# Fitting a nanobody to ribosomal protein uL6

Target, large ribosomal subunit protein uL6 from Desulfovibrio desulfuricans: MSRIGKLPIPVPNGVEVKIGTDVVEVKGPKGSLSTPVCSLLQYEQADGHVVLTRIEDDRVTRAQHGLRRSLLSNCIDGVTKGFSKALEVIGVGYRVAVKGNIIELQVGYSHPVLVELPEGLKATVEGQVLTISGIDKELVGEMAARIRRIRKPEPYKGKGIKYATETIRRKVGKSGGKK

Starting nanobody: EVKLVESGGGLVQPGGSLRLSCAASGFSSIPYFMGWYRQTPGKQRDLVADIASVGFKIYGDSVKGRFTISRDNTKNTVYLQMNSLKPEDTAVYYCAAHPDPDDDDDYWGQGTQVTVSS

Computed backbone of the complex, before any changes:
């Protein structure tokens, strides 16, 4: 019986994790998420933790172990804390507004660009800062990336839509490392 | 080698329809975003529509309700169905792909002319 690196995932109070045959369901104060079960892993829940154990110690199984641990952790964080991503709309004459589930961007095209938020996302605006939030980390990140692409920052004045955390001289293409 | 090939442009009367296609090749995986932009002489390219690999769609306000973007990930192809065409829709239409959301590089096709005229 080999123990190949166990990294317990804490399950906070108020979060319910149900390990099913096809999906792991995660329910918390902000809602419910699920992530598919990986057949290369064994899922166990005990003492306020979830442990994912590799059935075999090969490269594919190690990659799936890390991925599935991260996806489950993101579900837990999502249903407790939630996720958000902030974008800055920079430039004279550039404007951003939110009405219900529609984001309206006036960013130099001949007409405004209308972005309809999918279910599970919300947007708020304070000044020229647009914040996308929701419980699904991937969905929040994908929507923020999609909005930024509408008018990427230009290199001189930074006019456009940028992530609040990015800097023009240091960004080689995203948040986190990029070569 | 990355390549985007547009087709389906042409001359059409007001109120008519066209369907643009853009076949993408040379990418190591399906591009994260694919879209259509249009340009008239003397103006910058204008966003028409964009679609993510997971199906989210964006439209410019002037085409919403008349144009539909879709993609076939198995053929690595993006489509633009253009209905109720107006003379204002006359432009060169460019296909664009953004394969990596963390990368600022876009890839562009050569463009296809759409002319809406009586």
């Amino acid at each position: 019986m080999s123990r190949i690196g166990k990294l317990p995932i804490p399950v906070p109070n108020g979060v319910e994790v149900k390990i099913g045959t096809d999906v792991v369901e995660v329910k918390g104060p902000k809602g419910s998420l699920s992530t598919p079960v990986c057949s290369l892993l064994q899922y166990e829940q005990a003492d306020g933790h979830v442990v994912l154990t590799r059935i075999e110690d090969d490269r594919v199984t190690r990659a799936q172990h890390g991925l599935r641990r991260s996806l489950l952790s993101n579900c837990i964080d999502g249903v407790t804390k939630g996720f958000s991503k902030a974008l800055e709309v920079i430039g004279v004459g550039y404007r951003v507004a939110v009405k219900g589930n529609i984001i309206e961007l006036q960013v130099g095209y001949s007409h405004p660009v209308l972005v309809e938020l999918p279910e599970g996302l919300k947007a708020t605006v304070e000044g020229q800062v647009l914040t996308i939030s929701g419980i699904d980390k991937e969905l929040v990140g994908e929507m923020a990336a999609r909005i930024r692409r509408i008018r990427k920052p230009e290199p001189y004045k930074g006019k456009g839509i940028k992530y609040a955390t990015e800097t023009i001289r240091r960004k080689v293409g995203k948040s986190g490392g990029k070569k | 080698e990355v390549k985007l090939v547009e087709s389906g442009g042409g001359l059409v009367q007001p109120g008519g329809s066209l369907r643009l296609s853009c076949a993408a090749s040379g990418f190591s995986s399906i591009p994260y975003f694919m879209g259509w932009y249009r340009q008239t002489p003397g103006k910058q390219r204008d966003l028409v529509a964009d679609i993510a690999s997971v199906g989210f769609k964006i439209y410019g306000d002037s085409v919403k309700g008349r144009f539909t973007i879709s993609r076939d990930n198995t053929k690595n192809t993006v489509y633009l169905q253009m209905n109720s065409l107006k003379p204002e829709d006359t432009a060169v239409y460019y296909c664009a792909a953004h394969p990596d959301p963390d990368d600022d590089d876009d890839y562009w096709g050569q463009g296809t002319q759409v002319t809406v005229s009586s």

The site has two parts. A target helix presents E142, A145 and the arginines R146, R148 and R149, with K152 just beyond, to the nanobody's CDR loops. Beside it, a loop and strand from Y109 to E116 meet the nanobody's framework and the end of CDR2.

Residues are numbered sequentially along each chain, without an antibody scheme. Each step mutates the parent, the best nanobody so far. All structures and outcomes are computed predictions, and experiments might disagree with them.

## 1. F33Y+F56W

Problem: What happens when F33Y+F56W enlarges aromatic residues in CDR1 and CDR2?

Solution: The modelled interaction gets weaker, and the parent stays. Its F33 lies against target A145, R146 and R149, while F56 touches L139, E142 and R146. The mutant cannot be placed reliably. The larger rings may crowd the helix, but neither mutation can be blamed alone.

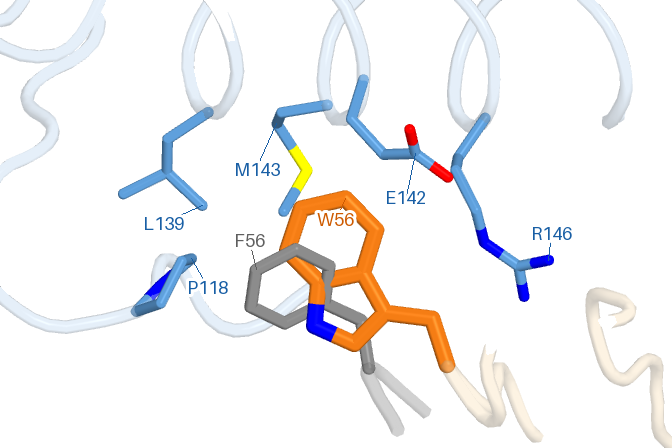
F56W near target L139, E142 and R146, with the old side chain gray, the new one orange and target residues blue. In every panel, a dashed line is a polar contact in that particular model; some don't hold up in repeat predictions, and the text doesn't count them.

## 2. Y32W+F33Y

Problem: How do the neighboring CDR1 mutations Y32W+F33Y fare?

Solution: The modelled interaction gets slightly stronger, and both are carried forward. Y32 hydrogen-bonds to target E142, whereas W32 rests on A145 and R149. Those residues previously met F33, and Y33 keeps only R146. The broad tryptophan ring may cover this part of the helix well, though its contribution is not isolated.

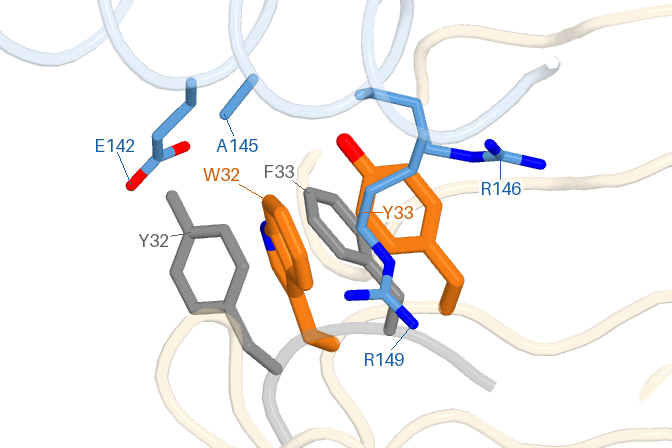
Y32W+F33Y beside target E142, A145, R146 and R149.

## 3. V54P

Problem: What does a proline in CDR2, V54P, do?

Solution: It weakens the modelled interaction, so valine stays. V54 only grazes target E142, and the mutant has no dependable placement. Proline restricts the backbone and removes its amide hydrogen, so it may distort the loop.

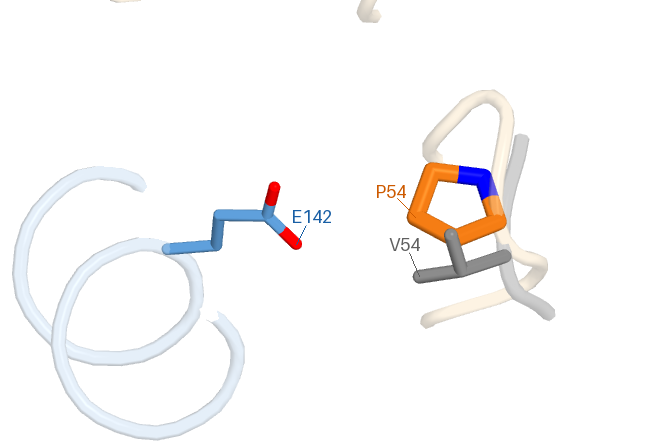
V54P beside target E142.

## 4. I58W

Problem: What follows when I58W puts a large ring late in CDR2?

Solution: The modelled interaction becomes far weaker, and the mutation is dropped. I58 nestles against target V115, R146 and I150, where strand meets helix. Tryptophan is probably too bulky for this space, although the mutant's position is too uncertain to read contacts from.

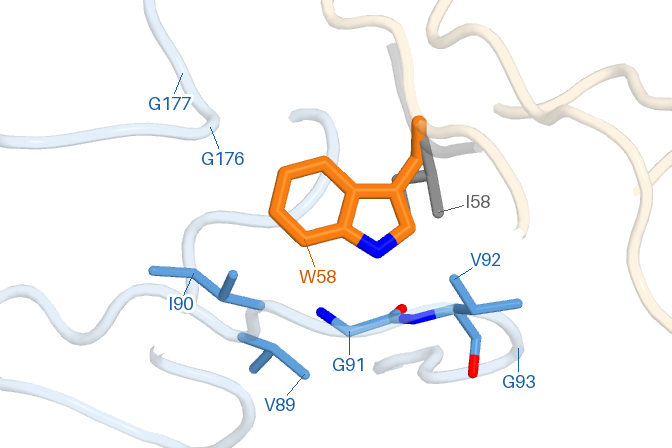
I58W, with the old binder overlaid on the new pose, near target V89 to G93, G176 and G177.

## 5. H98A

Problem: Does trimming a CDR3 side chain with H98A matter?

Solution: The modelled interaction is about the same, and the parent stays. H98 lies against target R149 and hydrogen-bonds to it, while alanine hardly reaches it. Either those contacts are worth little, or shifts elsewhere compensate, such as a new bond from binder Y33 to the backbone of target R146.

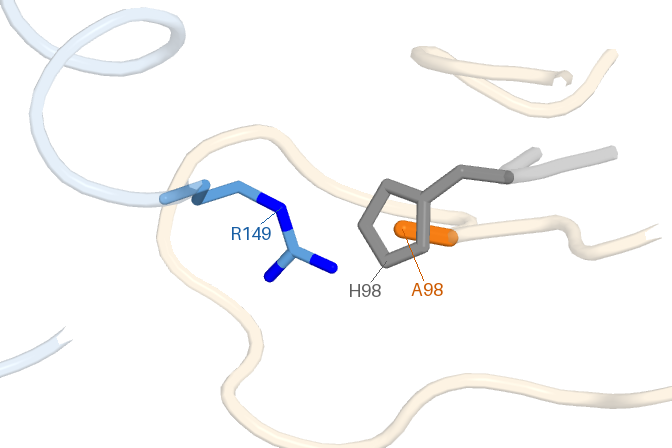
H98A beside target R149.

## 6. I58V

Problem: What is the effect of removing one carbon in CDR2 with I58V?

Solution: The modelled interaction gets weaker, so isoleucine remains. Valine touches the same target residues, V115, R146 and I150, but may fill the space less snugly. Elsewhere, binder H98 loses its hydrogen bond to target R149, and binder F56 shifts from P118 and R146 to L139 and E142.

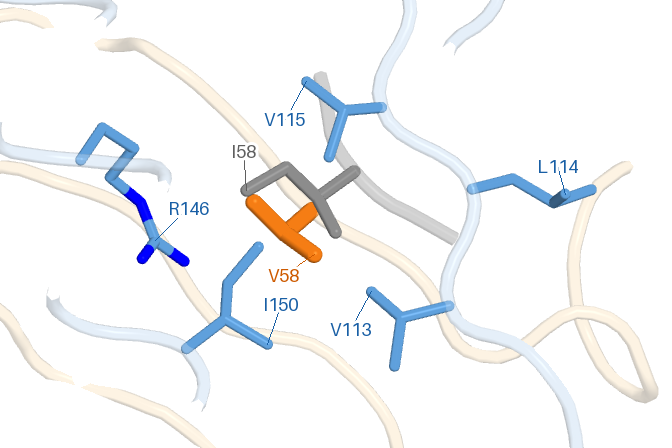
I58V among target V113, V115, R146 and I150.

## 7. D50Y

Problem: How does D50Y, an acid-to-aromatic swap in CDR2, turn out?

Solution: The modelled interaction is far weaker, and D50 stays. The aspartate only brushes target R146 here, so direct contact hardly explains the loss, and the mutant has no trustworthy pose. Lost charge attraction and added bulk are both plausible causes.

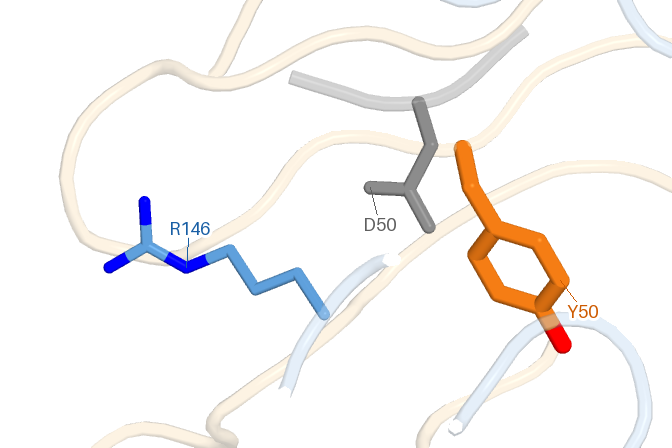
D50Y beside target R146.

## 8. F56M

Problem: What if F56M replaces a CDR2 ring with a flexible chain?

Solution: The modelled interaction holds roughly level, and the parent is kept. F56 contacts target P118, M143 and R146, and methionine retains M143 and R146. CDR1 gains hydrogen bonds to the helix, while framework D46 loses contacts with target Y109 and S110. A hydrophobic chain seems able to stand in for the ring.

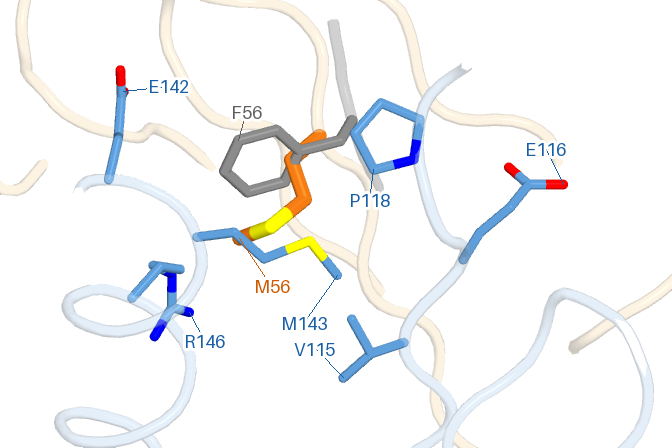
F56M near target P118, M143 and R146.

## 9. H98V

Problem: What does H98V, a branched nonpolar residue in CDR3, bring?

Solution: The modelled interaction gets stronger, and V98 joins the parent. Valine gives up histidine's hydrogen bond to target R149 but still lies against it, and binder W32 gains contact with R146. Since alanine scarcely reaches R149 and brings no gain, the benefit may come from covering the arginine's hydrocarbon stem.

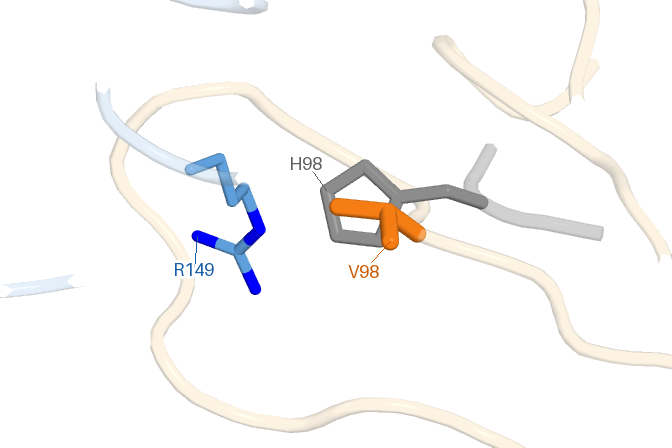
H98V beside target R149.

## 10. W32H

Problem: How does a smaller, more polar CDR1 ring, W32H, compare?

Solution: The modelled interaction barely changes, so tryptophan stays. W32 spreads over target A145, R146 and R149, whereas histidine touches and hydrogen-bonds to E142. This position appears able to trade broad packing for a polar contact.

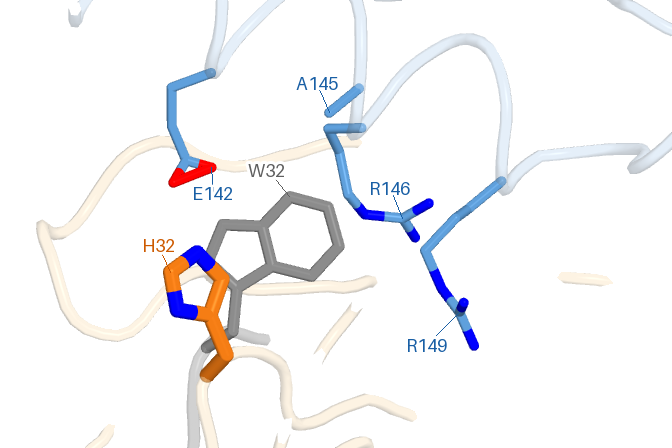
W32H near target E142, A145, R146 and R149.

## 11. D50Q

Problem: What happens when D50Q turns the CDR2 acid into a longer, neutral amide?

Solution: The modelled interaction gets far weaker, and the mutation is discarded. In this parent, D50 forms a salt bridge with target R146, while the mutant cannot be positioned with confidence. Glutamine and tyrosine both fare badly, suggesting that the position needs aspartate's charge, its short reach, or both.

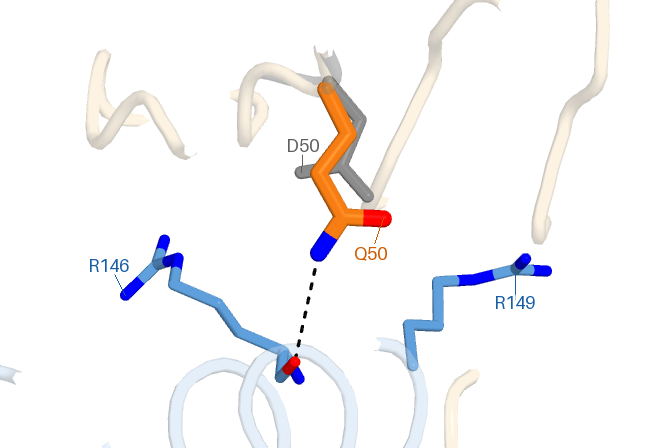
D50Q, with the old binder overlaid on the new pose, near target R146 and R149.

## 12. Y33E+D100S

Problem: What comes of Y33E+D100S, which adds an acid to CDR1 and removes one from CDR3?

Solution: The pair strengthens the modelled interaction and is carried forward. Y33 simply rests on target R146, whereas E33 forms salt bridges with R146 and R149. Position 100 has no lasting target contact before or after. Glutamate's match to the arginines is the likelier explanation, but this step does not separate the mutations.

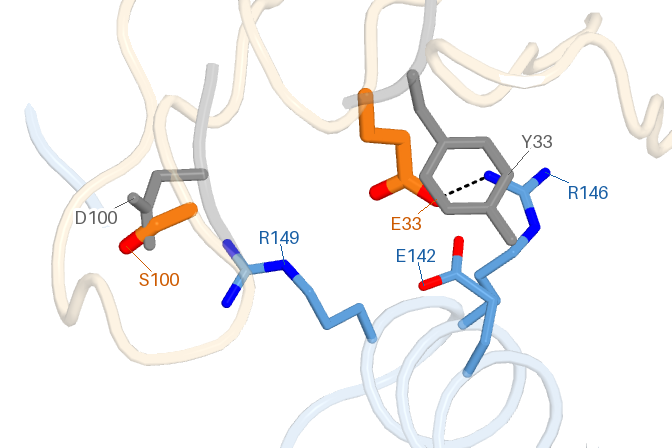
Y33E+D100S with target E142, R146 and R149.

## 13. W32Y

Problem: What does restoring the original CDR1 tyrosine, W32Y, do?

Solution: The modelled interaction is essentially unchanged, and W32 remains. Either ring hydrogen-bonds to target E142 and touches E142 and R149. Tyrosine gives up A145 and R146 but adds a hydrogen bond to R149, apparently an even trade.

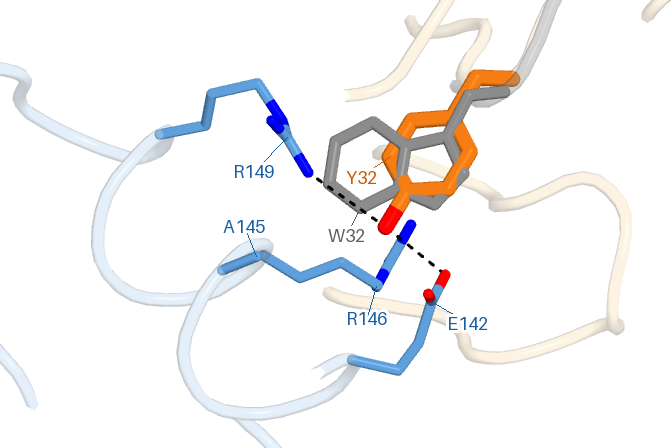
W32Y near target E142, A145, R146 and R149.

## 14. A52Y

Problem: How does the design respond when A52Y enlarges a small CDR2 residue?

Solution: The modelled interaction probably gets weaker, so alanine stays. Both side chains touch target R146, and tyrosine adds a hydrogen bond to its backbone. However, binder E33 loses its salt bridge to R146, so the ring may be disturbing a more useful contact.

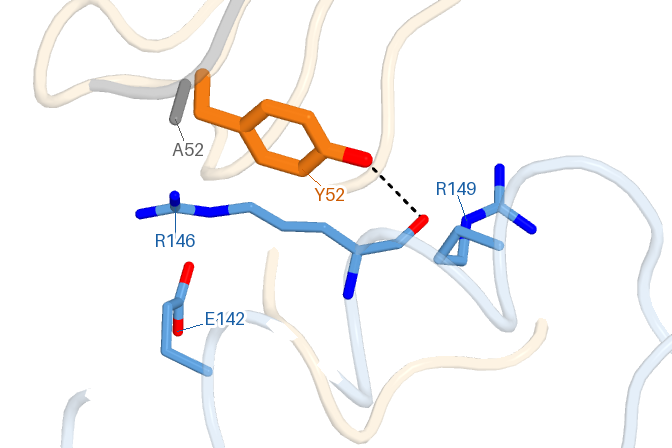
A52Y near target E142, R146 and R149.

## 15. E33W

Problem: What if E33W makes this CDR1 position aromatic again?

Solution: A far weaker modelled interaction results, and E33 is retained. Tryptophan leans on target R146 but cannot replace glutamate's salt bridges to R146 and R149. Neighboring W32 also loses its hold on target E142 and R146. This supports a role for negative charge at position 33, though tryptophan's bulk may add to the damage.

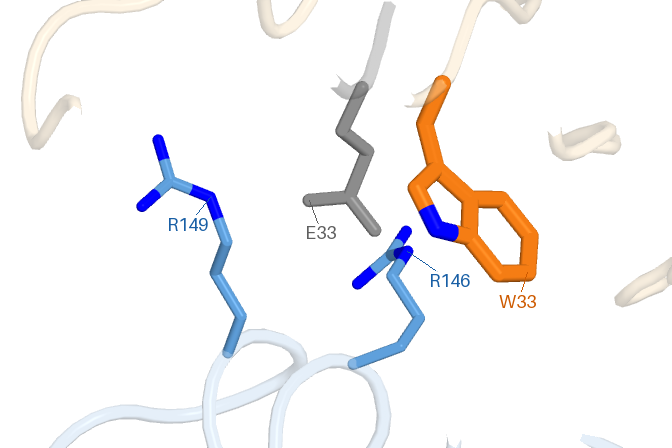
E33W beside target R146 and R149.

## 16. K57D

Problem: What does reversing a CDR2 charge with K57D do?

Solution: The modelled interaction gets stronger, and D57 enters the parent. Lysine and aspartate each make only glancing contact with target R146, so direct contact does not explain the gain. An acid may simply suit the positive surroundings better. Nearby, the backbone of binder D50 gains a hydrogen bond to R146, and binder V54 settles against E142 and M143.

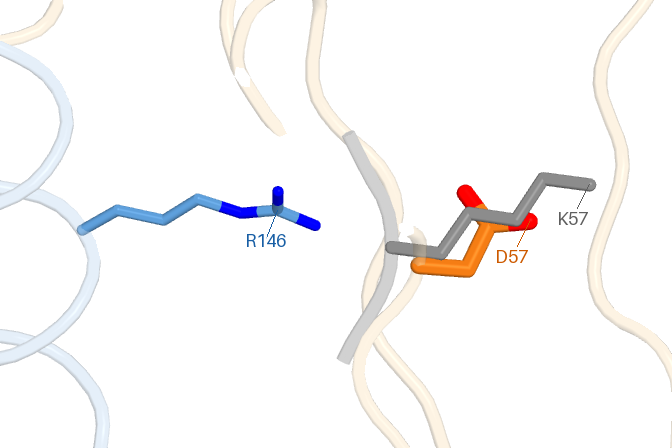
K57D beside target R146.

## 17. D106E

Problem: Does lengthening a CDR3 acid with D106E make a difference?

Solution: The modelled interaction stays about level, and the parent stands. D106 forms salt bridges with target R149 and K152. Glutamate keeps the K152 bridge, loses R149 and hydrogen-bonds to S175, suggesting that this region accepts more than one arrangement.

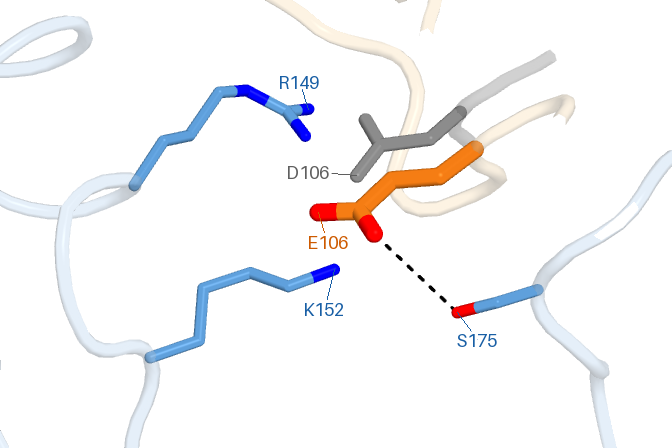
D106E near target R149, K152 and S175.

## 18. I58V

Problem: How does the CDR2 mutation I58V behave in the current parent?

Solution: Again the modelled interaction weakens, and isoleucine stays. I58 touches target V115 and R146, while valine reaches only V115. Binder V54 also loses contacts with M143 and R146. The same outcome in two parents suggests that isoleucine's extra carbon fills useful space.

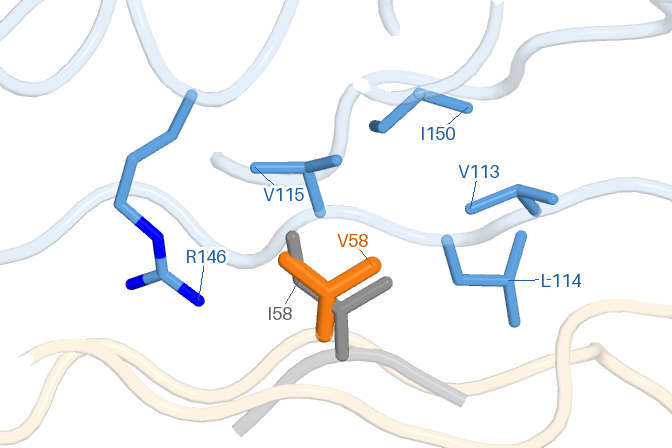
I58V among target V113, V115, R146 and I150.

## 19. V54A+D106L

Problem: What happens when V54A+D106L trims a CDR2 side chain and removes a CDR3 charge?

Solution: The modelled interaction is much the same, and neither mutation is kept. V54 contacts target E142, M143 and R146, and D106 pairs with R149 and K152, yet neither replacement holds a steady contact. Binder F56 gains packing against target V115, M143 and R146, which may offset the losses.

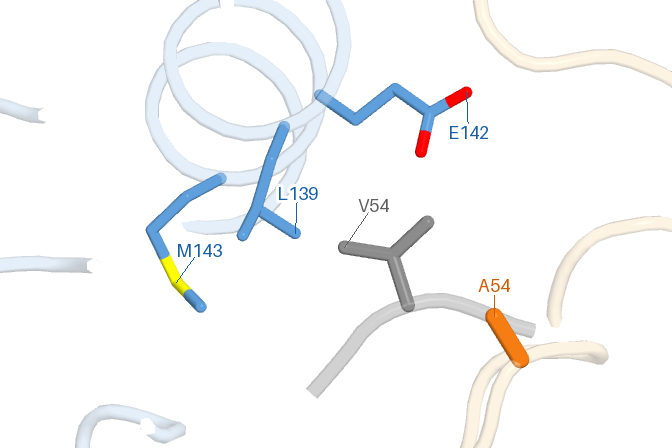
V54A near target L139, E142 and M143.

## The final design

The best design is the parent established in step 16: EVKLVESGGGLVQPGGSLRLSCAASGFSSIPWEMGWYRQTPGKQRDLVADIASVGFDIYGDSVKGRFTISRDNTKNTVYLQMNSLKPEDTAVYYCAAVPSPDDDDDYWGQGTQVTVSS

It carries Y32W+F33E+K57D+H98V+D100S. Its modelled interaction is far stronger than that of the starting nanobody, and its interface is predicted with confidence.

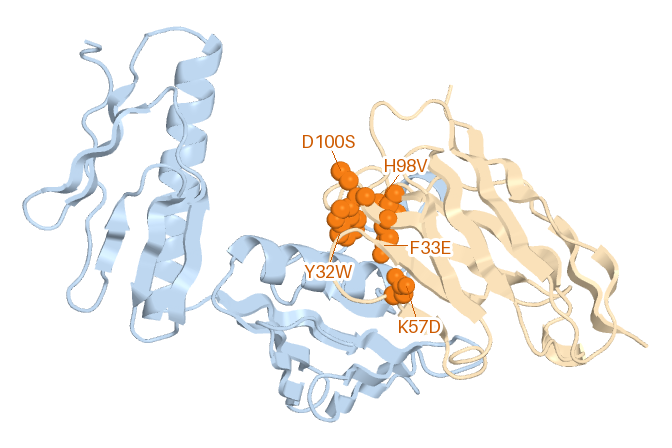
The final complex, with the target pale blue, the binder pale orange and side chains that differ from the start as orange spheres.

## What this target wants

The predictions favor negative charge around target R146 and R149. Binder D50 pairs with R146, E33 reaches both arginines, and aspartate is preferred to lysine at position 57 despite little direct contact. The acid at position 106 appears less critical.

They also favor closely fitted nonpolar side chains: isoleucine at binder position 58, between the target's strand and helix, and valine at 98 against R149. Position 32 accepts tryptophan, tyrosine or histidine, and 56 accepts phenylalanine or methionine. Binder D46, L47, Y59, D61 and S62 hold the target's loop and strand, partly through backbone hydrogen bonds, but their preferences are untested.

The changes to avoid, by these predictions, are replacing the acid at binder position 50 with a larger neutral residue, putting tryptophan at 33, making 58 smaller or much larger, introducing proline at 54, and probably placing a large ring at 52.